# Editing a minibinder against methyltransferase type 11

The target is methyltransferase type 11 from Halobacteria.

Target sequence: MHEFYQKKGVPENVDLVTSDVADLPFDDGAIDAAFSTMTYHEFASDESLAEIRRVLAADGRLVIVDWAATGTGENGPPVDERYSADEAVEALRDAGFTIEHEAVRPETFLLIATLE

Starting binder sequence: QRFEKVIGFDPPYPSGPGVEIWKEKGRASDFAAEVVKKNFKNASEKLKRRALFMIEEAREEIEDPEIKSVFSAMAEALREL

Here is the predicted structure of the unmutated complex.
């Protein structure tokens, strides 16, 4: 078994690693903050949210910014490819997050969530 | 709270979404700026404008100074591209 020189956890000095959001290459509680911009609507799932929750430290933060389904579609993907802020809040709460901050604008929403 | 290990779920350019590891030995804002420069280096003007619009919308709503500084750095990096 030779392929795993990095058989242990998170690569320390690596700037970018491509990975499935539902299978993150980090140990439990390893990450202090996770930032998502423009991509929540592309990866959102029970599995992805559970993985993000797993890797976040107890006092960690999840910051999500994405296009809002309540928008017009003028500045972003078609409205039918989006989630509303309410749907994202529900999904986060179902995954065990607490919403620390929510802001909704015509085309975008911001959520900041904790593990509380 | 200091962000010592940070990850991002930005669309990797030119392909679809993925995970980006923002490893912090300095300020998280410095790493976020470098990630934006790398990911948007060859992005269309349309994609850069969309990203900047979203990041500025969020930055205006963020009160936490450490989180806000990350978004400020991303916005500045996009403007410089």
């Amino acid at each position: 078994m030779h392929e795993f020189y990095q058989k242990k956890g998170v690569p320390e000095n690596v700037d970018l690693v491509t990975s499935d959001v539902a299978d993150l290459p980090f140990d439990d509680g390893a990450i202090d903050a996770a930032f998502s911009t423009m991509t929540y609507h592309e990866f959102a799932s029970d599995e992805s949210l559970a993985e993000i929750r797993r890797v976040l430290a107890a006092d960690g933060r999840l910051v999500i910014v994405d296009w809002a389904a309540t928008g017009t579609g003028e500045n972003g993907p078609p409205v039918d490819e989006r989630y509303s802020a309410d749907e994202a809040v529900e999904a986060l709460r179902d995954a065990g997050f607490t919403i620390e901050h929510e802001a909704v604008r015509p085309e975008t929403f911001l959520l900041i969530a904790t593990l509380e | 709270q200091r962000f010592e290990k940070v990850i991002g779920f930005d669309p990797p350019y030119p392909s679809g979404p993925g995970v980006e590891i923002w490893k912090e030995k300095g300020r998280a804002s410095d790493f976020a700026a470098e990630v934006v420069k790398k990911n948007f280096k060859n992005a269309s003007e349309k994609l850069k404008r969309r990203a900047l619009f979203m990041i500025e919308e969020a930055r205006e709503e963020i009160e936490d100074p450490e989180i806000k500084s990350v978004f400020s750095a991303m916005a500045e990096a996009l403007r410089e591209l």

All structures and effects on binding are computed estimates, untested by experiment.

## Design 1: D10->H, P17->V, V19->I

Do D10->H, P17->V and V19->I weaken binding?

Prediction: No, binding looks unaffected. Binder I19 gains a backbone hydrogen bond to target V17, but position 17 loosens against target E42, and position 10 still only grazes target T39. Gains and losses may cancel. The starting binder remains the running best.

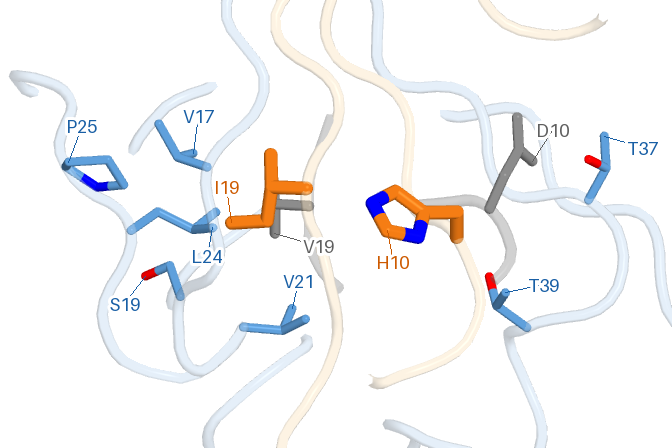
V19->I and D10->H near target V17, S19 and T39, with old side chains gray, new ones orange and target residues blue. Each close-up shows one of several predicted models, with close polar atoms joined by dashes; the discussion ignores those that don't recur across predictions.

## Design 2: W22->L, F31->N, V70->R

Do W22->L, F31->N and V70->R make the binder bind better?

Prediction: No, binding stays about the same. Binder position 22 trades target F35 for V14, and the new N31 hydrogen-bonds to target N13. Binder R70 meets target F35, as valine does. None of these edits is kept.

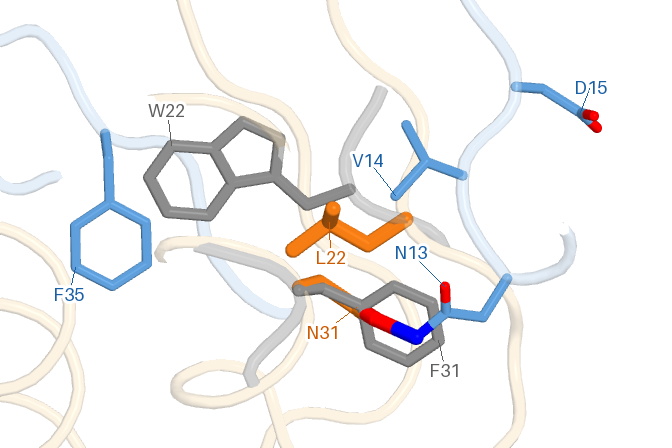
W22->L and F31->N with target N13, V14 and F35.

## Design 3: V6->Y, G8->L, I21->A

Are V6->Y, G8->L and I21->A likely to strengthen binding?

Prediction: No, they are probably neutral. Binder L8 settles against target F35, but position 6 loosens from target A33 and F35, and position 21 loses target D15 and V17. These losses could mask a useful leucine. The set is dropped.

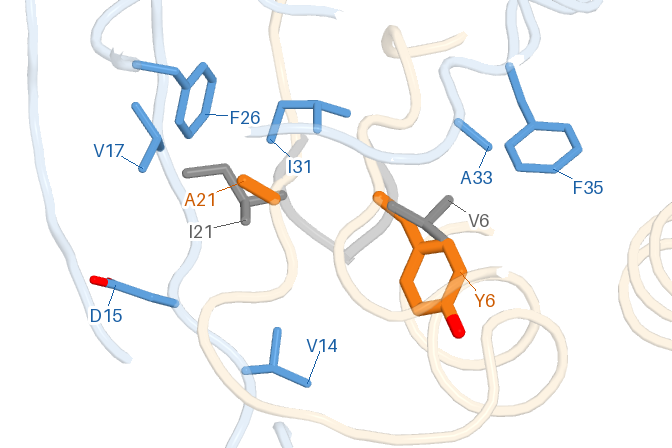
I21->A and V6->Y with target D15, V17, F26, A33 and F35.

## Design 4: M54->A

Does binding rise after M54->A?

Prediction: No, it falls. M54, on the binder's second helix, lies against target T37, M38, V65, D66, W67 and T108. Alanine reaches only M38 and W67, probably leaving this largely nonpolar patch underfilled. Methionine stays.

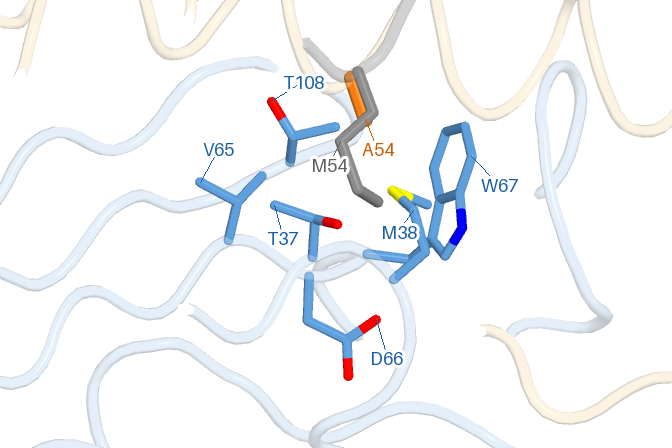
M54->A with target M38, V65, W67 and T108.

## Design 5: F3->L, P17->V, M54->A

Does the variant with F3->L, P17->V and M54->A retain less affinity than the running best?

Prediction: Yes, far less. Binder A54 holds only target T108, while loop positions 3 and 17 loosen from target A33 and E42. The drop exceeds that of M54->A alone, suggesting that the loop edits add harm. All are discarded.

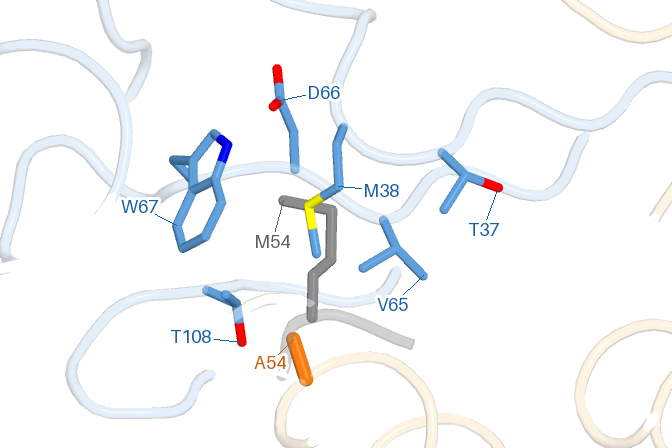
M54->A with target T37, M38, W67 and T108.

## Design 6: G8->L, D10->F, K25->R

Do G8->L, D10->F and K25->R weaken binding?

Prediction: No, they strengthen it. On the binder's first strand, L8 covers target F35, F10 rests on target T37, and F9 gains a backbone hydrogen bond to that threonine. Binder position 25 still only brushes target N13. Nonpolar packing and longer strand pairing plausibly help, though no edit is isolated. This becomes the running best.

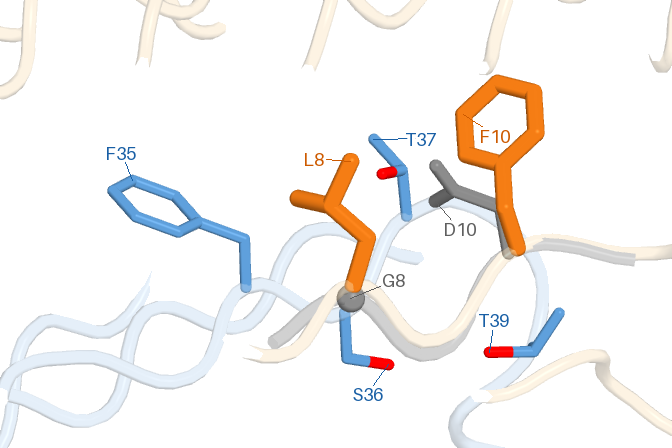
D10->F and G8->L with target F35, T37 and T39.

## Design 7: A28->L

Does A28->L improve the binder's hold?

Prediction: No, binding stays about level. Alanine, on the binder's first helix, has no lasting target contact, and leucine merely skims target F35, probably burying too little to matter. Alanine stays.

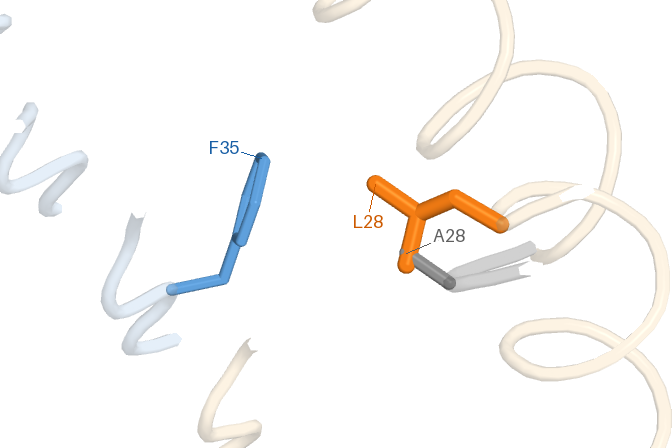
A28->L with target F35.

## Design 8: L8->F, E20->D, E61->A

Are L8->F, E20->D and E61->A likely to tighten binding?

Prediction: No, the effect is probably neutral. Binder F8 still covers target F35, and D20 hydrogen-bonds to target T18. Binder positions 57 and 61 lose their salt bridges to target R105, perhaps offset by new contacts around target S19. The running best stands.

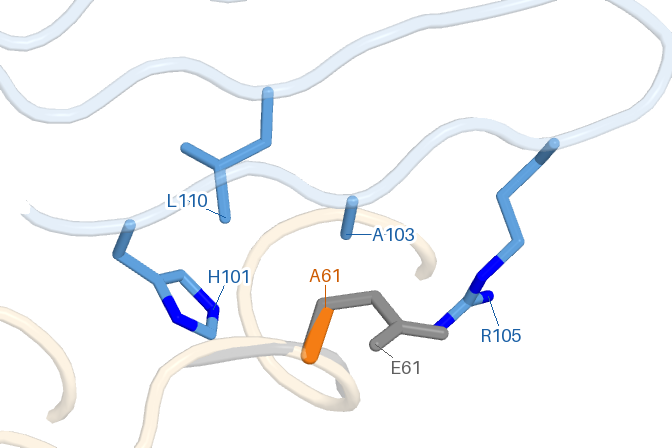
E61->A with target H101, A103 and R105.

## Design 9: M54->I

Does binding rise after M54->I?

Prediction: Yes, it rises. Binder I54 touches the same target residues as methionine: M38, V65, D66, W67 and T108. Those contacts do not explain the gain, although a stiffer, branched side chain may fit better. Elsewhere, binder I21 gains a backbone hydrogen bond to target V17. The edit is carried forward.

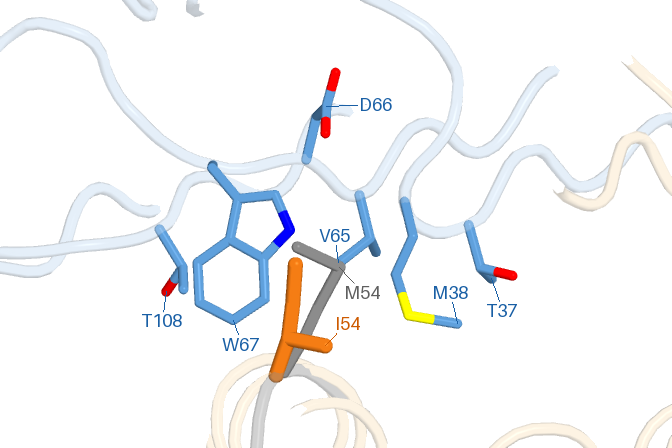
M54->I with target M38, V65, D66, W67 and T108.

## Design 10: F3->P

Does the F3->P variant retain less affinity than the running best?

Prediction: Yes, it retains less. Binder F3 nestles against target D32, A33, F35 and R61, whereas proline makes no lasting contact. The binder shifts, and its V6 replaces E4 and K5 in hydrogen-bonding to target D32. The ring may anchor this end of the strand, and it stays.

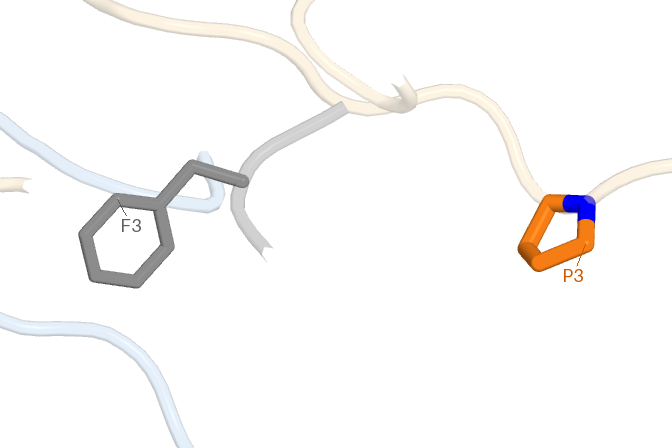
F3->P, with the old binder laid onto the new pose.

## Design 11: R2->Q, F10->Y, F71->E

Do R2->Q, F10->Y and F71->E weaken binding?

Prediction: Yes, they do. On the binder's third helix, E71 hydrogen-bonds to target T37 but gives up the ring's contacts with target F35, V63 and V65. Binder position 10 also loses its packing against target T37 and M38. A charge in a nonpolar patch is a plausible cost, though not isolated here. The edits are dropped.

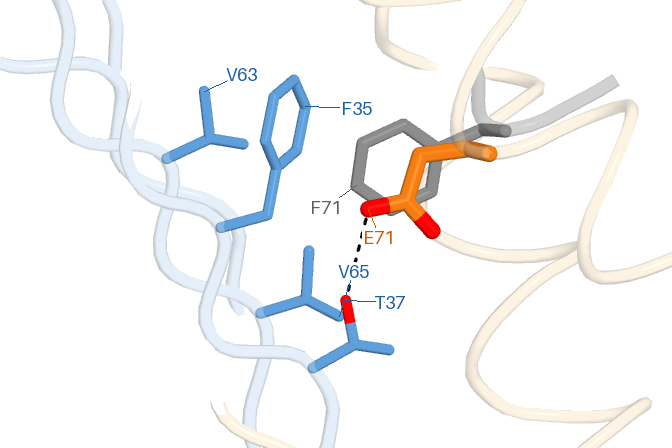
F71->E with target F35, T37, V63 and V65.

## Design 12: E24->F

Does E24->F make the binder bind better?

Prediction: Yes, binding goes up. Glutamate, on the binder's second strand, only grazes target N13 and V14. Phenylalanine lies against that valine, probably shielding nonpolar surface from water. Binder G18 also gains a backbone hydrogen bond to target E42. F24 joins the running best.

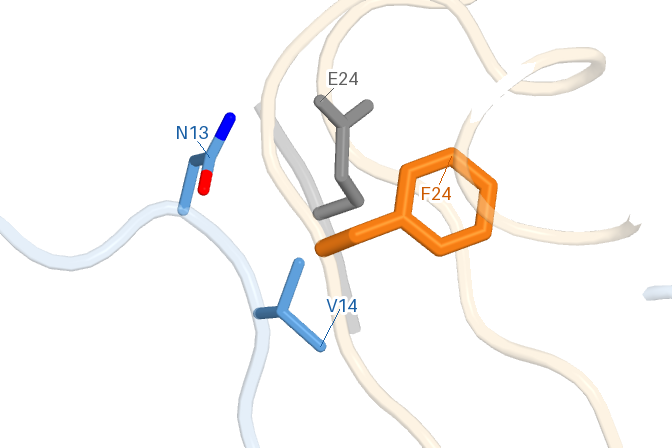
E24->F with target N13 and V14.

## Design 13: F71->Y

Is F71->Y likely to strengthen binding?

Prediction: No, it is probably neutral. Binder Y71 preserves the ring's contacts with target F35, V63 and V65 and adds a hydrogen bond to target T37. That bond may only repay the cost of removing the hydroxyl from water. Phenylalanine stays.

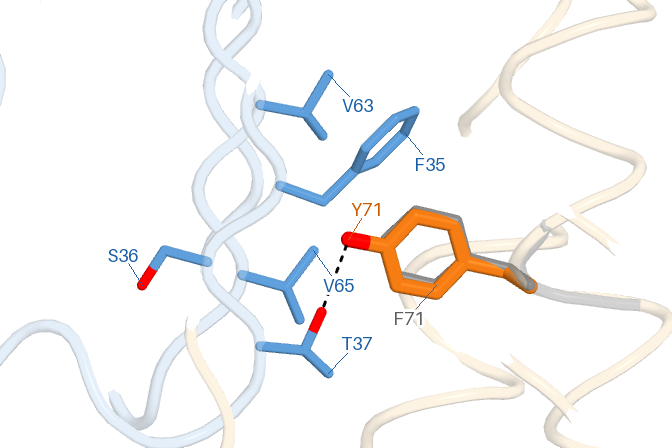
F71->Y with target F35, T37, V63 and V65.

## Design 14: E4->F, V19->E, F71->M

Does binding rise after E4->F, V19->E and F71->M?

Prediction: No, it falls sharply. Binder F4 touches target D32 but loses the backbone hydrogen bond to it. Binder E19 gains hydrogen bonds to target S19 and T39 but leaves target F43, while binder M71 loses target V63 and V65. Lost nonpolar packing may outweigh the polar gains. Nothing is kept.

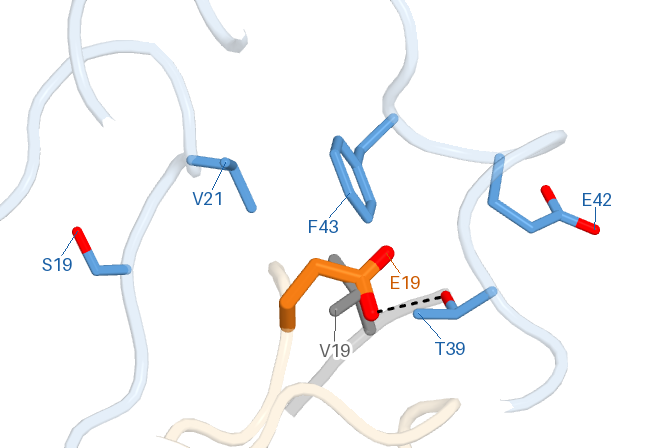
V19->E with target S19, V21, T39 and F43.

## Design 15: K23->M

Does the K23->M variant retain less affinity than the running best?

Prediction: No, it retains about the same. Binder M23 keeps the backbone pairing with target D15 and the contact with target F26, and adds target I31. Lysine's hydrocarbon stem may already do enough, and lysine stays.

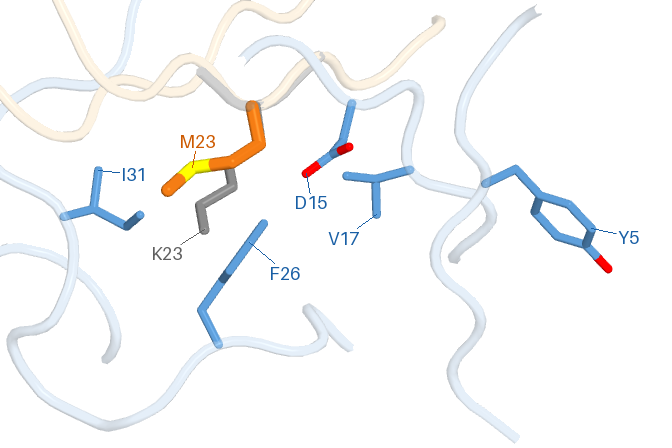
K23->M with target D15, F26 and I31.

## Design 16: E57->K

Does E57->K weaken binding?

Prediction: No, binding looks unaffected. Binder position 57 loses its salt bridge to target R105 and its hydrogen bond to target T108, and places a like charge beside that arginine. The contacts do not explain this tolerance, though water may screen the charges. The edit is not kept.

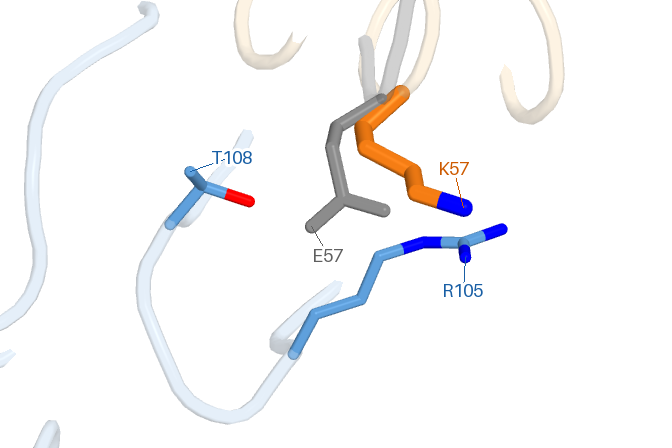
E57->K with target R105 and T108.

## Design 17: F3->L, F24->Y, E61->T

Do F3->L, F24->Y and E61->T make the binder bind better?

Prediction: No, it binds far worse. Binder L3 loses target D32 and R61, while Y24 adds a hydrogen bond to target N13. Binder T61 trades the salt bridge with target R105 for a hydrogen bond to target H101. Since design 8 tolerates losing that bridge, the missing ring at position 3 is a reasonable but unproven suspect. The set is discarded.

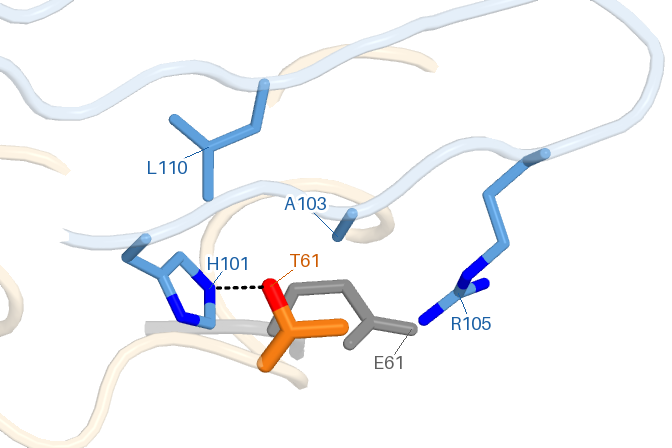
E61->T with target H101, A103 and R105.

## Design 18: E4->N, I54->Q, I55->Y

Are E4->N, I54->Q and I55->Y likely to strengthen binding?

Prediction: No, they probably weaken it. Binder N4 keeps the backbone bond to target D32. Binder Q54 hydrogen-bonds to the backbone of target M38 but loses target D66, W67 and T108. Binder Y55 takes over target T37 and M38 from binder F10. Both polarity and crowding may contribute. The running best stands.

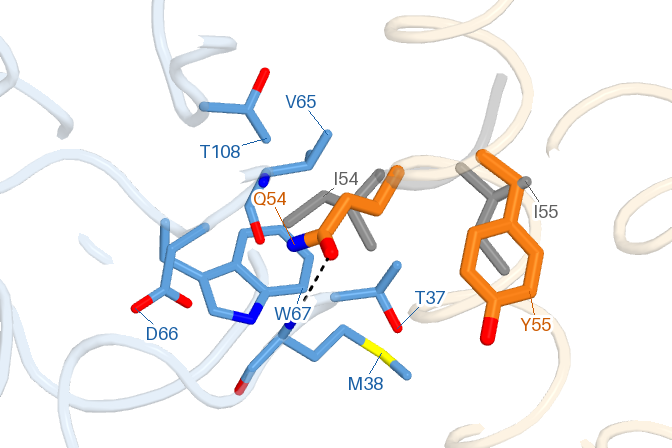
I54->Q and I55->Y with target T37, M38, V65 and W67.

## The overall best design

Design 12 is best overall, carrying G8->L, D10->F, E24->F, K25->R and M54->I. It is predicted to bind far better than the starting binder, with a confidently modeled interface.

Final sequence: QRFEKVILFFPPYPSGPGVEIWKFRGRASDFAAEVVKKNFKNASEKLKRRALFIIEEAREEIEDPEIKSVFSAMAEALREL

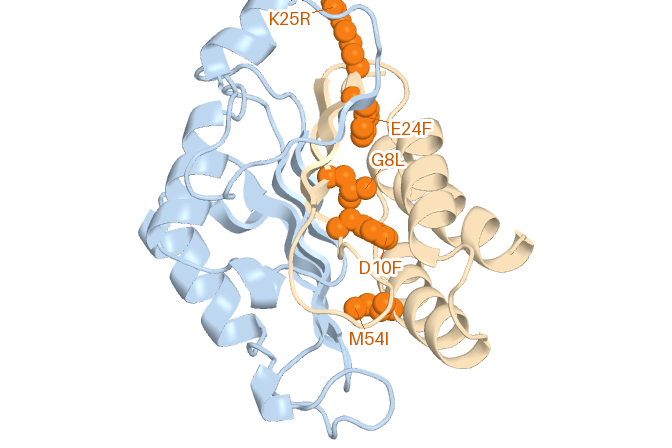
The final complex, with the target pale blue, the binder pale orange and side chains that differ from the start as orange spheres.

## What this target wants

The predictions favor binder strands that pair with the target's backbone along N13 to V17 and D32 to T37, lined with nonpolar side chains. On the binder, that means phenylalanine at 3 and 24, the unedited I7 and F9, and probably L8 and F10.

On the binder's helices, they favor isoleucine at 54, against target M38, V65 and W67, and an aromatic ring at 71, against target F35, V63 and V65. Salt bridges to target R105 appear less important, and added side-chain hydrogen bonds bring no clear gain.

They argue against proline at binder position 3 and alanine at 54. Less certainly, because the edits come in groups, they also disfavor leucine at 3, polar replacements at 19 and 54, and losing the ring at 71.